Side-chain replacements in a nanobody against a bacterial VOC family protein

A surface that mixes greasy side chains, charges and exposed backbone poses a chemical problem: a binder has to cover the nonpolar parts while compensating any polar group it strips of water. The site on this bacterial VOC family protein is such a surface, built from helices, strands and loops.

The target sequence is MNPPSSPARILAYDHIGIRVSDRRRAMAFYQALGFVESASFPLFEANEMLSPDGVRINLIFNGARTRDAHNVLLDAPVKRPGMTHPAFIVDDLQALQRWLGEEGIVITEGPHHIGPRRVALFIRDPDGNVLEFNQLVEGDAQ

The starting nanobody is QVQLQESGGGLVQAGGSLRLSCAASGSLSKFRYVGWYRQAPGKQREFVAISFLGRIYYAGSVKGRFTISRDNAKNTVYLQMNSLEPEDTAVYYCNVLRKLEQYWGQGTQVTVSA

The two are predicted to dock like this:
């Protein structure tokens, strides 16, 4: 009788892929958020972007250009199933908000509370992909 | 419009040091993103060091050997490169980002001989 094997474990979240239409424009946008290119995959028209604190995304450069900031899932009158957006934790949402203003990046929603211990804001990249940023905050003592 | 000019490259023996300078035509204090990148022959341009929103980040291959700094009064970004290795041979580029536009210098050659 063979000994039982251990089941495989999902150990961590690794990254999300984000399809974009223009490499130069997308690179400038995601670099403005603190990401740098850590690897390139030319055969897949993609790269890896890494924040200095280890957050990883992939950009996939084969997207068709759409109208600026238009999101094919969220802006359509028919709500089709799909992945809508990644969300990130930041240490200082107010500092991020000021920086986004300096870069001319429009905040499309928030800041507002999502529950008592979380404040969130939303932006869009140049292709209309939605990004959410959260700061974990202390709730009021009751 | 920002113009960037790198200087300080050259030939150096392994284990040596160089200090690169990048002069900016405008006030450097307005740029919350400044960095150094490099491109070796036949390779893609790669990140070396950035100063971003008051924080400093290095590529793993140069961490502990290279130091980015800036002097806002002189409108100059520096890259101090110590303990140079032949693998550091590349054209080094200064980079700033503002209003979602990237600005690049023309580059300065660094060659590290064995």
């Amino acid at each position: 009788m063979n000994p039982p094997s251990s089941p495989a474990r999902i150990l961590a979240y690794d990254h999300i892929g984000i399809r974009v239409s223009d490499r130069r424009r997308a690179m400038a946008f995601y670099q403005a958020l603190g990401f740098v290119e850590s690897a390139s995959f030319p055969l897949f028209e993609a790269n890896e972007m890494l924040s200095p604190d280890g957050v990883r995304i992939n950009l996939i450069f084969n997207g068709a250009r759409t109208r600026d900031a238009h999101n094919v899932l969220l802006d359509a009158p028919v709500k089709r199933p799909g992945m809508t957006h990644p969300a990130f934790i930041v240490d200082d949402l107010q500092a991020l908000q000021r920086w986004l203003g300096e870069e001319g990046i429009v905040i499309t929603e928030g800041p507002h509370h999502i529950g008592p211990r979380r404040v969130a804001l939303f932006i869009r990249d140049p292709d209309g992909n939605v990004l959410e940023f959260n700061q974990l905050v202390e709730g009021d003592a009751q | 419009q920002v113009q960037l000019q790198e200087s300080g490259g050259g030939l150096v023996q392994a284990g040596g040091s160089l200090r690169l300078s990048c002069a900016a035509s405008g006030s450097l204090s307005k740029f919350r993103y400044v960095g150094w990148y490099r491109q070796a022959p036949g390779k893609q341009r790669e990140f070396v060091a950035i100063s971003f929103l008051g924080r400093i980040y290095y590529a793993g291959s140069v961490k502990g050997r290279f130091t980015i700094s800036r002097d806002n009064a002189k409108n100059t970004v520096y890259l101090q490169m110590n303990s140079l290795e032949p693998e550091d041979t590349a054209v080094y580029y200064c980079n700033v980002l503002r209003k979602l536009e990237q600005y690049w210098g023309q580059g300065t050659q660094v060659t590290v001989s064995a």

Every structure and outcome here is computed, and nothing has been measured. Numbering runs sequentially along each chain and follows no antibody convention.

At the start, the binder's CDR2 loop places F52 and L53 against target W99, and Y57 against target P52. In CDR3, L97 and L100 cover target A28, F29, A32 and I105, while CDR1 and the framework add further contacts. Each mutant is built from and compared with the current lead, the best design so far.

As long as I50L+L100Y is included, the binder is predicted to fall far short of the starting design. Binder I50, in CDR2, only grazes target V36, whereas L100 rests on target F29 and I105 and hydrogen-bonds through its backbone to target E103. The mutant has no reliable pose. Tyrosine may be too bulky here, though the two replacements cannot be judged separately.

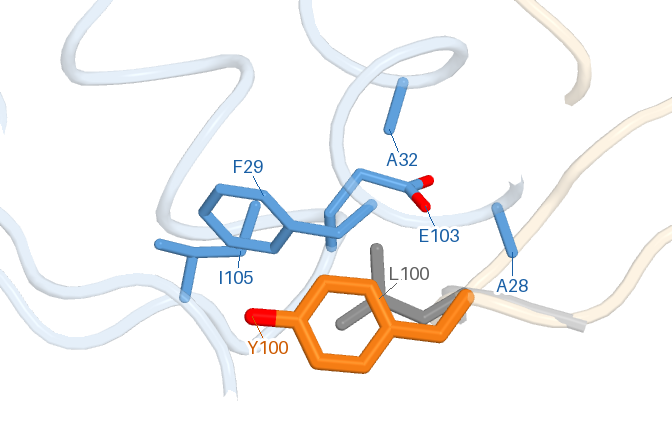
L100Y is shown with the old side chain in gray, the new one in orange, and target A28, F29, A32, E103 and I105 in blue. Each close-up shows one of several predicted models, with close polar atoms joined by dashes; the text follows the consensus of the predictions, so the two can differ.

The predicted consequence of F52E+N95L is greatly weakened binding. Binder F52 lies against target A32, L33, G34 and W99, while N95 in CDR3 just brushes target Q31. No dependable complex emerges, plausibly because burying a carboxylate in that largely nonpolar patch is costly.

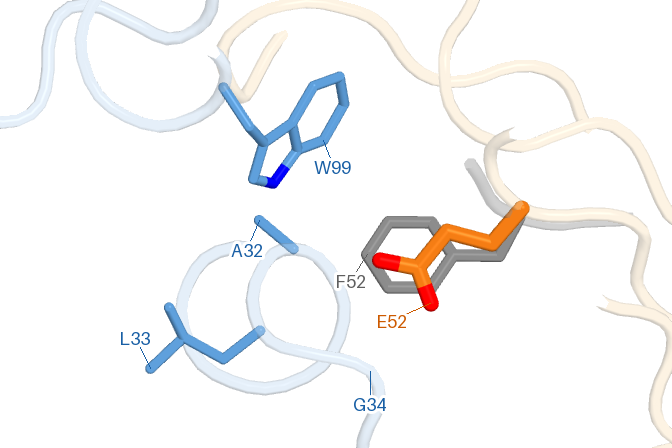
F52E is laid onto the earlier design's pose, beside target A32, L33, G34 and W99.

Following Y33N+K99R, the modelled complex shows improved binding. In CDR1, the tyrosine leaning on target Q31 gives way to an asparagine that hydrogen-bonds to that residue's backbone. In CDR3, R99 keeps the lysine's backbone bond to target E103 but lacks its bond to the backbone of target E102. The asparagine's new bond may explain the gain, but neither replacement is tested alone. Both pass into the current lead.

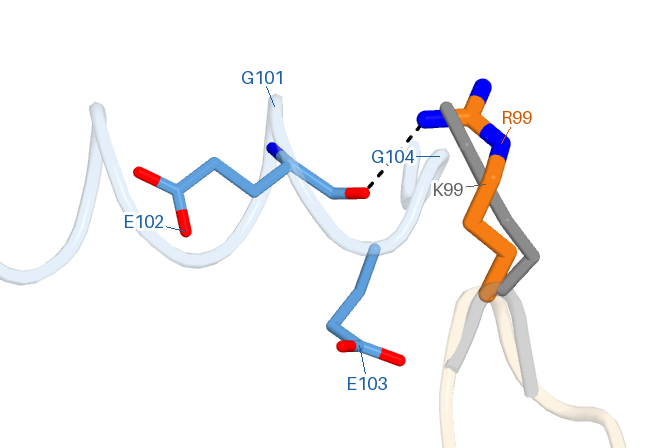
K99R is shown with target G101, E102, E103 and G104.

Following R55L+Q102W, the binder is expected to hold the target much less tightly. In the current lead, R55 of CDR2 forms a salt bridge with target D53, which leucine trades for contact with target P52. The tryptophan in CDR3 keeps the glutamine's contact with target A28 and adds target Q31. Binder N33 and R99 also gain contacts, but F52 loses target A32. The added contacts apparently fail to repay those losses.

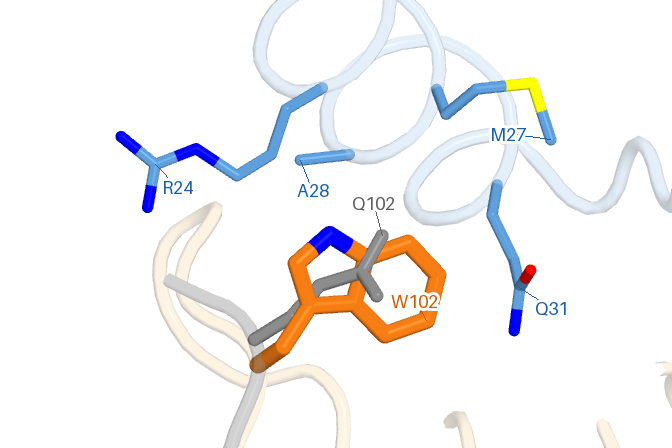
Q102W is shown with target R24, M27, A28 and Q31.

Engineered into the current lead, F52Q+R99H sharply loosens predicted binding. It removes the phenyl ring that sits against target W99 and its neighbours, and alters the residue whose backbone bonds to target E103. The mutant cannot be placed with confidence, but a flexible amide may be a poor substitute for a flat ring.

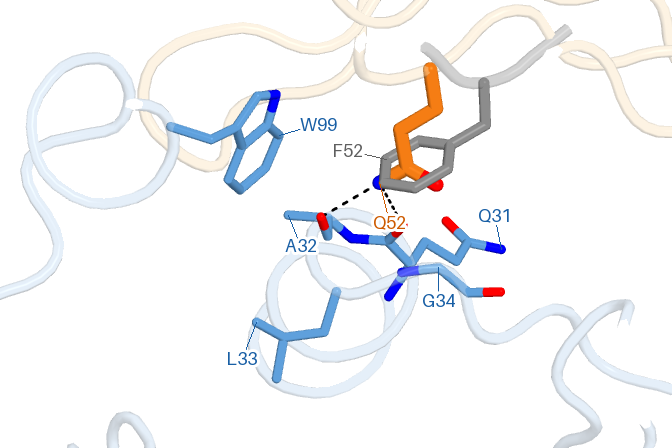
F52Q is shown with target Q31, A32, L33, G34 and W99.

Carrying L53Y+Q102N, the modelled complex appears more stable than that of the current lead. Binder Y53 retains the leucine's packing against target W99 and adds a hydrogen bond to target E102, as suits a ring tipped with a hydroxyl. The shorter amide of binder N102 exchanges contact with target A28 for a hydrogen bond to target Q31. Either bond could contribute, and although binder R32 leaves target W99, this mutant becomes the current lead.

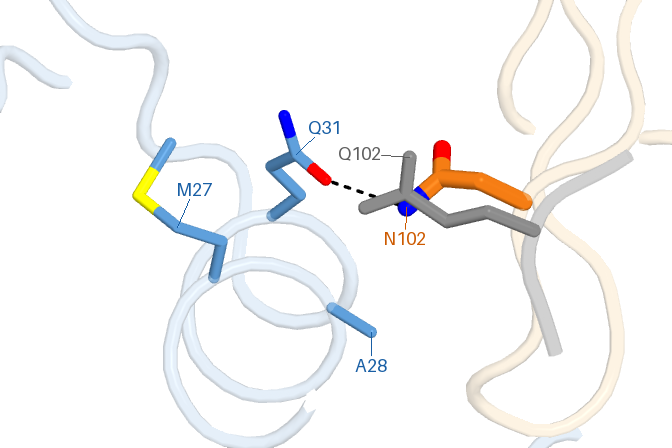
Q102N is shown with target M27, A28 and Q31.

With Y53V+R55N included, the binder is predicted to underperform the current lead by a wide margin. Valine seems too short, keeping neither of the tyrosine's contacts with target W99 and E102. Asparagine touches target P52 but forfeits the salt bridge to target D53. Binder R32 returns to target W99, while F52 slips off target A32.

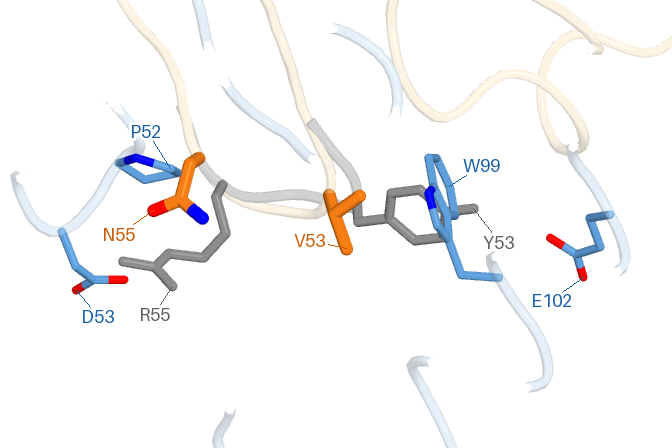
R55N+Y53V is shown with target P52, D53, W99 and E102.

The computed consequence of Y57L+R99G+L100I is much weaker binding. In the current lead, Y57 covers target V36 and P52 and hydrogen-bonds to the backbone of target G34. Binder R99 and L100 both bond to target E103, and R99 also reaches the backbone of target E102. The mutant yields no trustworthy pose. Losing the hydroxyl, loosening CDR3 with glycine or reshaping its leucine could each be responsible.

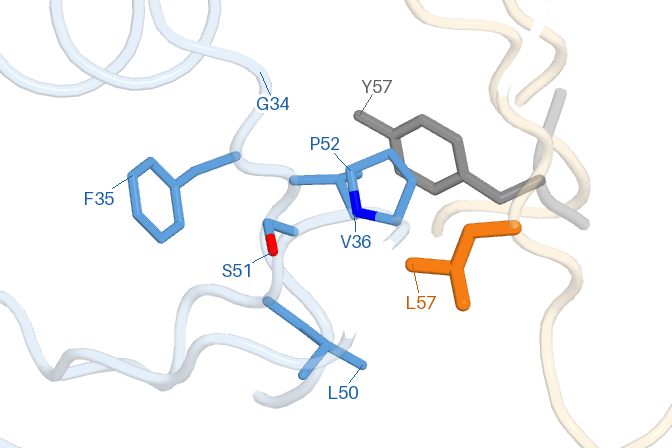
Y57L is shown with target G34, F35, V36, L50, S51 and P52.

Following N33R+Y57E, the complex shows impaired binding in the prediction. Binder R33 keeps the bond to the backbone of target Q31, packs against that residue and adds a bond to the backbone of target F35. Binder E57 still touches target P52 but gives up target V36 and G34, suggesting that the tyrosine's loss outweighs the arginine's extra contacts.

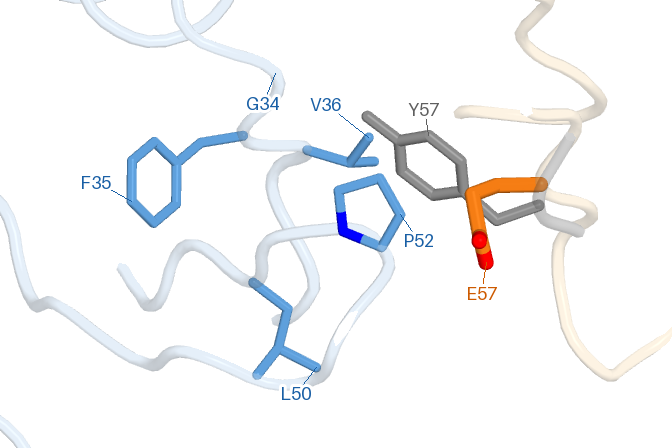
Y57E is shown with target G34, F35, V36, L50 and P52.

Following Y57L+N102H, the nanobody is expected to bind far less tightly. Leucine still covers target V36 and P52, and histidine preserves the hydrogen bond to target Q31. The visible loss is the bond to the backbone of target G34. This hints that the tyrosine's hydroxyl matters, though the contacts may not explain so large a drop.

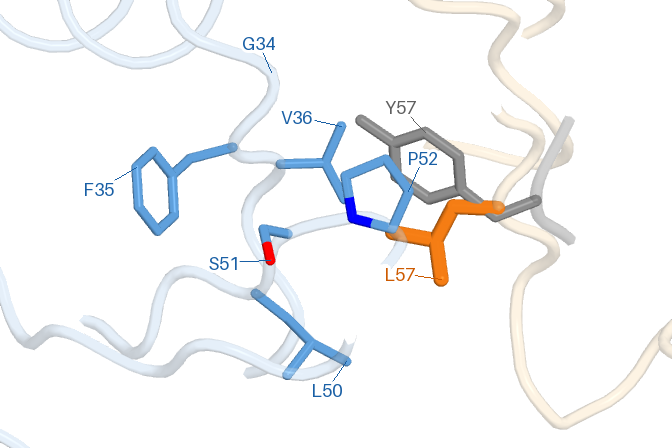
Y57L is shown among target G34, F35, V36, L50, S51 and P52.

Introduced into the current lead, I50D+Y53L+R55S severely loosens computed binding. It puts a charge where binder I50 now packs against target V36, removes the hydroxyl that can bond to target E102, and takes away the arginine paired with target D53. All three are plausible costs, and without a credible pose none can be singled out.

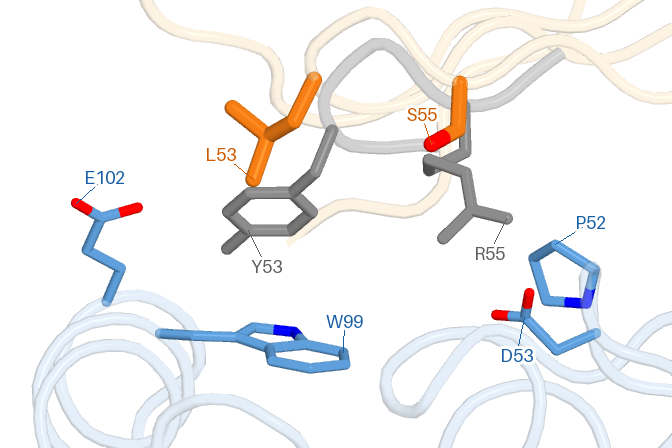
Y53L+R55S is laid onto the earlier design's pose, beside target P52, D53, W99 and E102.

Carrying Y53H+E101W, the predicted complex appears less stable than that of the current lead. Histidine stays against target W99 but loses the bond to target E102. In CDR3, tryptophan turns the glutamate's salt bridge with target R24 into simple packing. Framework residue Q44 gains a hydrogen bond to target S40, seemingly too little to offset these polar losses.

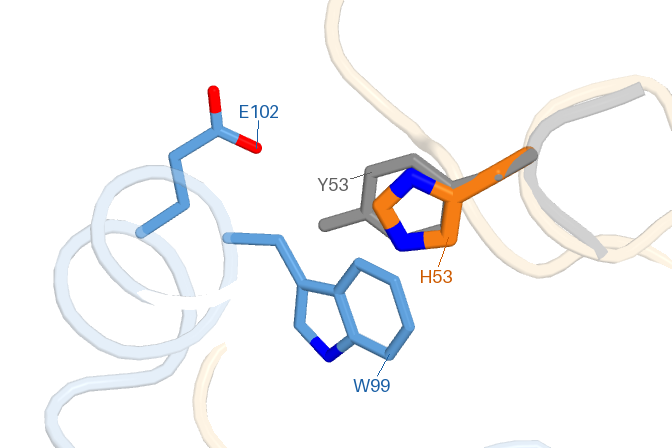
Y53H is shown with target W99 and E102.

As long as Y53M+Y57H is present, the binder is predicted to trail the current lead. Methionine maintains contact with target W99, and histidine touches target L50 as well as V36 and P52. However, the tyrosines' hydrogen bonds to target E102 and G34 disappear, as does the bond from binder R99 to the backbone of target E102. Packing alone again looks insufficient.

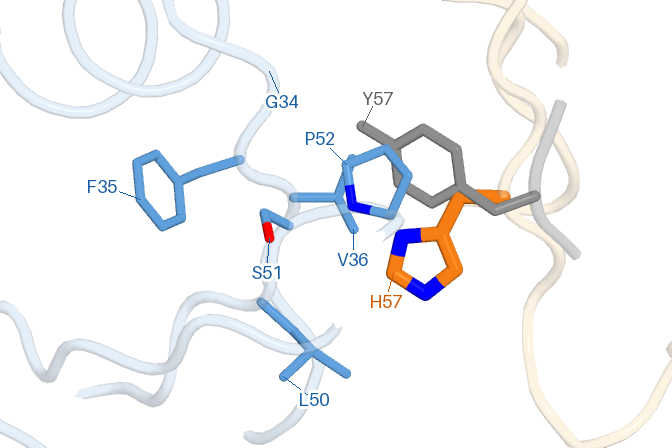
Y57H is shown with target G34, F35, V36, L50, S51 and P52.

The expected consequence of Y57W+L100F is greatly weakened binding. Tryptophan covers target G34, V36 and P52 without the tyrosine's hydrogen bond. Phenylalanine spreads from target F29 and I105 onto A28 and A32, but its backbone no longer bonds to target E103, and binder R99 loses its bond to target E102. The larger rings may gain coverage at the expense of hydrogen-bond geometry.

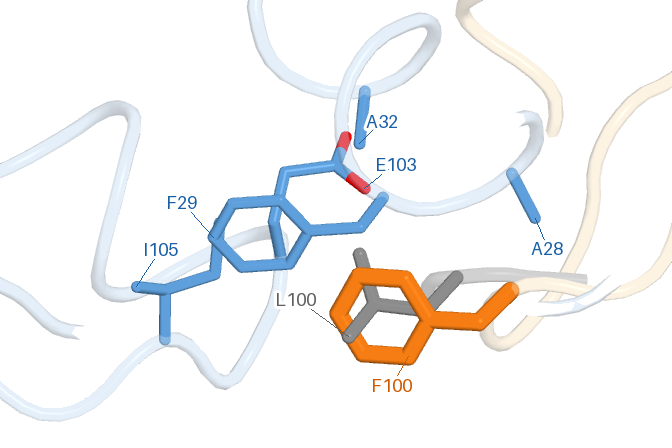
L100F is shown with target A28, F29, A32, E103 and I105.

Following F31Y+F52H+Y58E, the modelled complex shows improved binding. Like the phenylalanine before it, binder H52 lies against target G34 and W99, but it trades packing on target A32 and L33 for hydrogen bonds to the backbone of target A32 and G34. Binder R99 loses its bond to target E102. Binder positions 31 in CDR1 and 58 in CDR2 make no lasting contact before or after. A flat ring that also satisfies backbone polar groups is thus the likeliest explanation, although indirect effects of the other replacements remain possible. All three are kept.

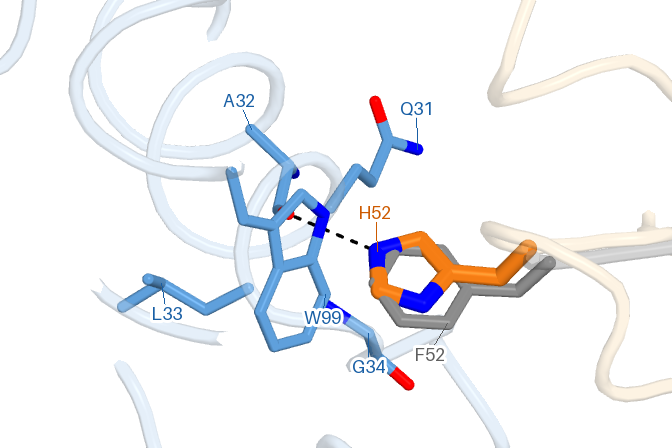
F52H is shown with target Q31, A32, L33, G34 and W99.

The best design overall carries F31Y+Y33N+F52H+L53Y+Y58E+K99R+Q102N. Its interface is confidently modelled, and it is predicted to bind far better than the starting nanobody.

Its sequence is QVQLQESGGGLVQAGGSLRLSCAASGSLSKYRNVGWYRQAPGKQREFVAISHYGRIYEAGSVKGRFTISRDNAKNTVYLQMNSLEPEDTAVYYCNVLRRLENYWGQGTQVTVSA

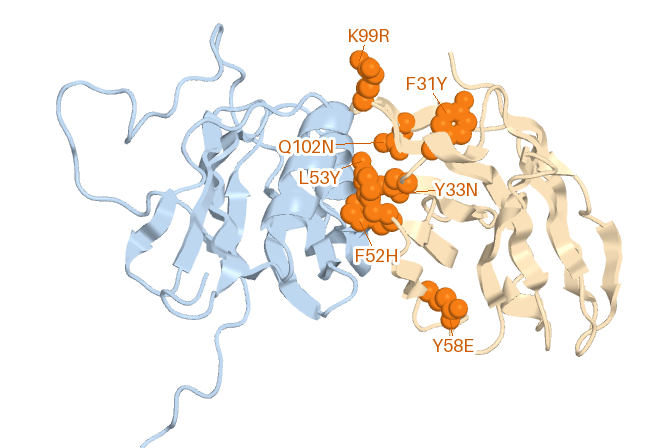
The whole final complex is shown with the target in pale blue, the binder in pale orange, and side chains that differ from the start as orange spheres.

Against this target, the predictions favor CDR2 rings that both pack and hydrogen-bond. These are histidine at binder position 52 beside target W99 and the nearby backbone, tyrosine at 53 reaching from target W99 to E102 and E103, and tyrosine at 57 spanning target G34, V36 and P52. They also favor arginine at binder position 55 opposite target D53, and nonpolar side chains at 47 and 50 over target V36. In CDR3, the preferred arrangement has leucines at 97 and 100 on the target's helical patch, backbone bonds from 99 and 100 to target E103, and a small amide at 102 facing target Q31.

Because the replacements come in groups, each preference is an inference. With that caution, the predictions argue against removing the ring at binder position 52 or the charge at 55, enlarging the leucine at 100, or giving up the hydrogen bonds at 53 and 57 for packing alone.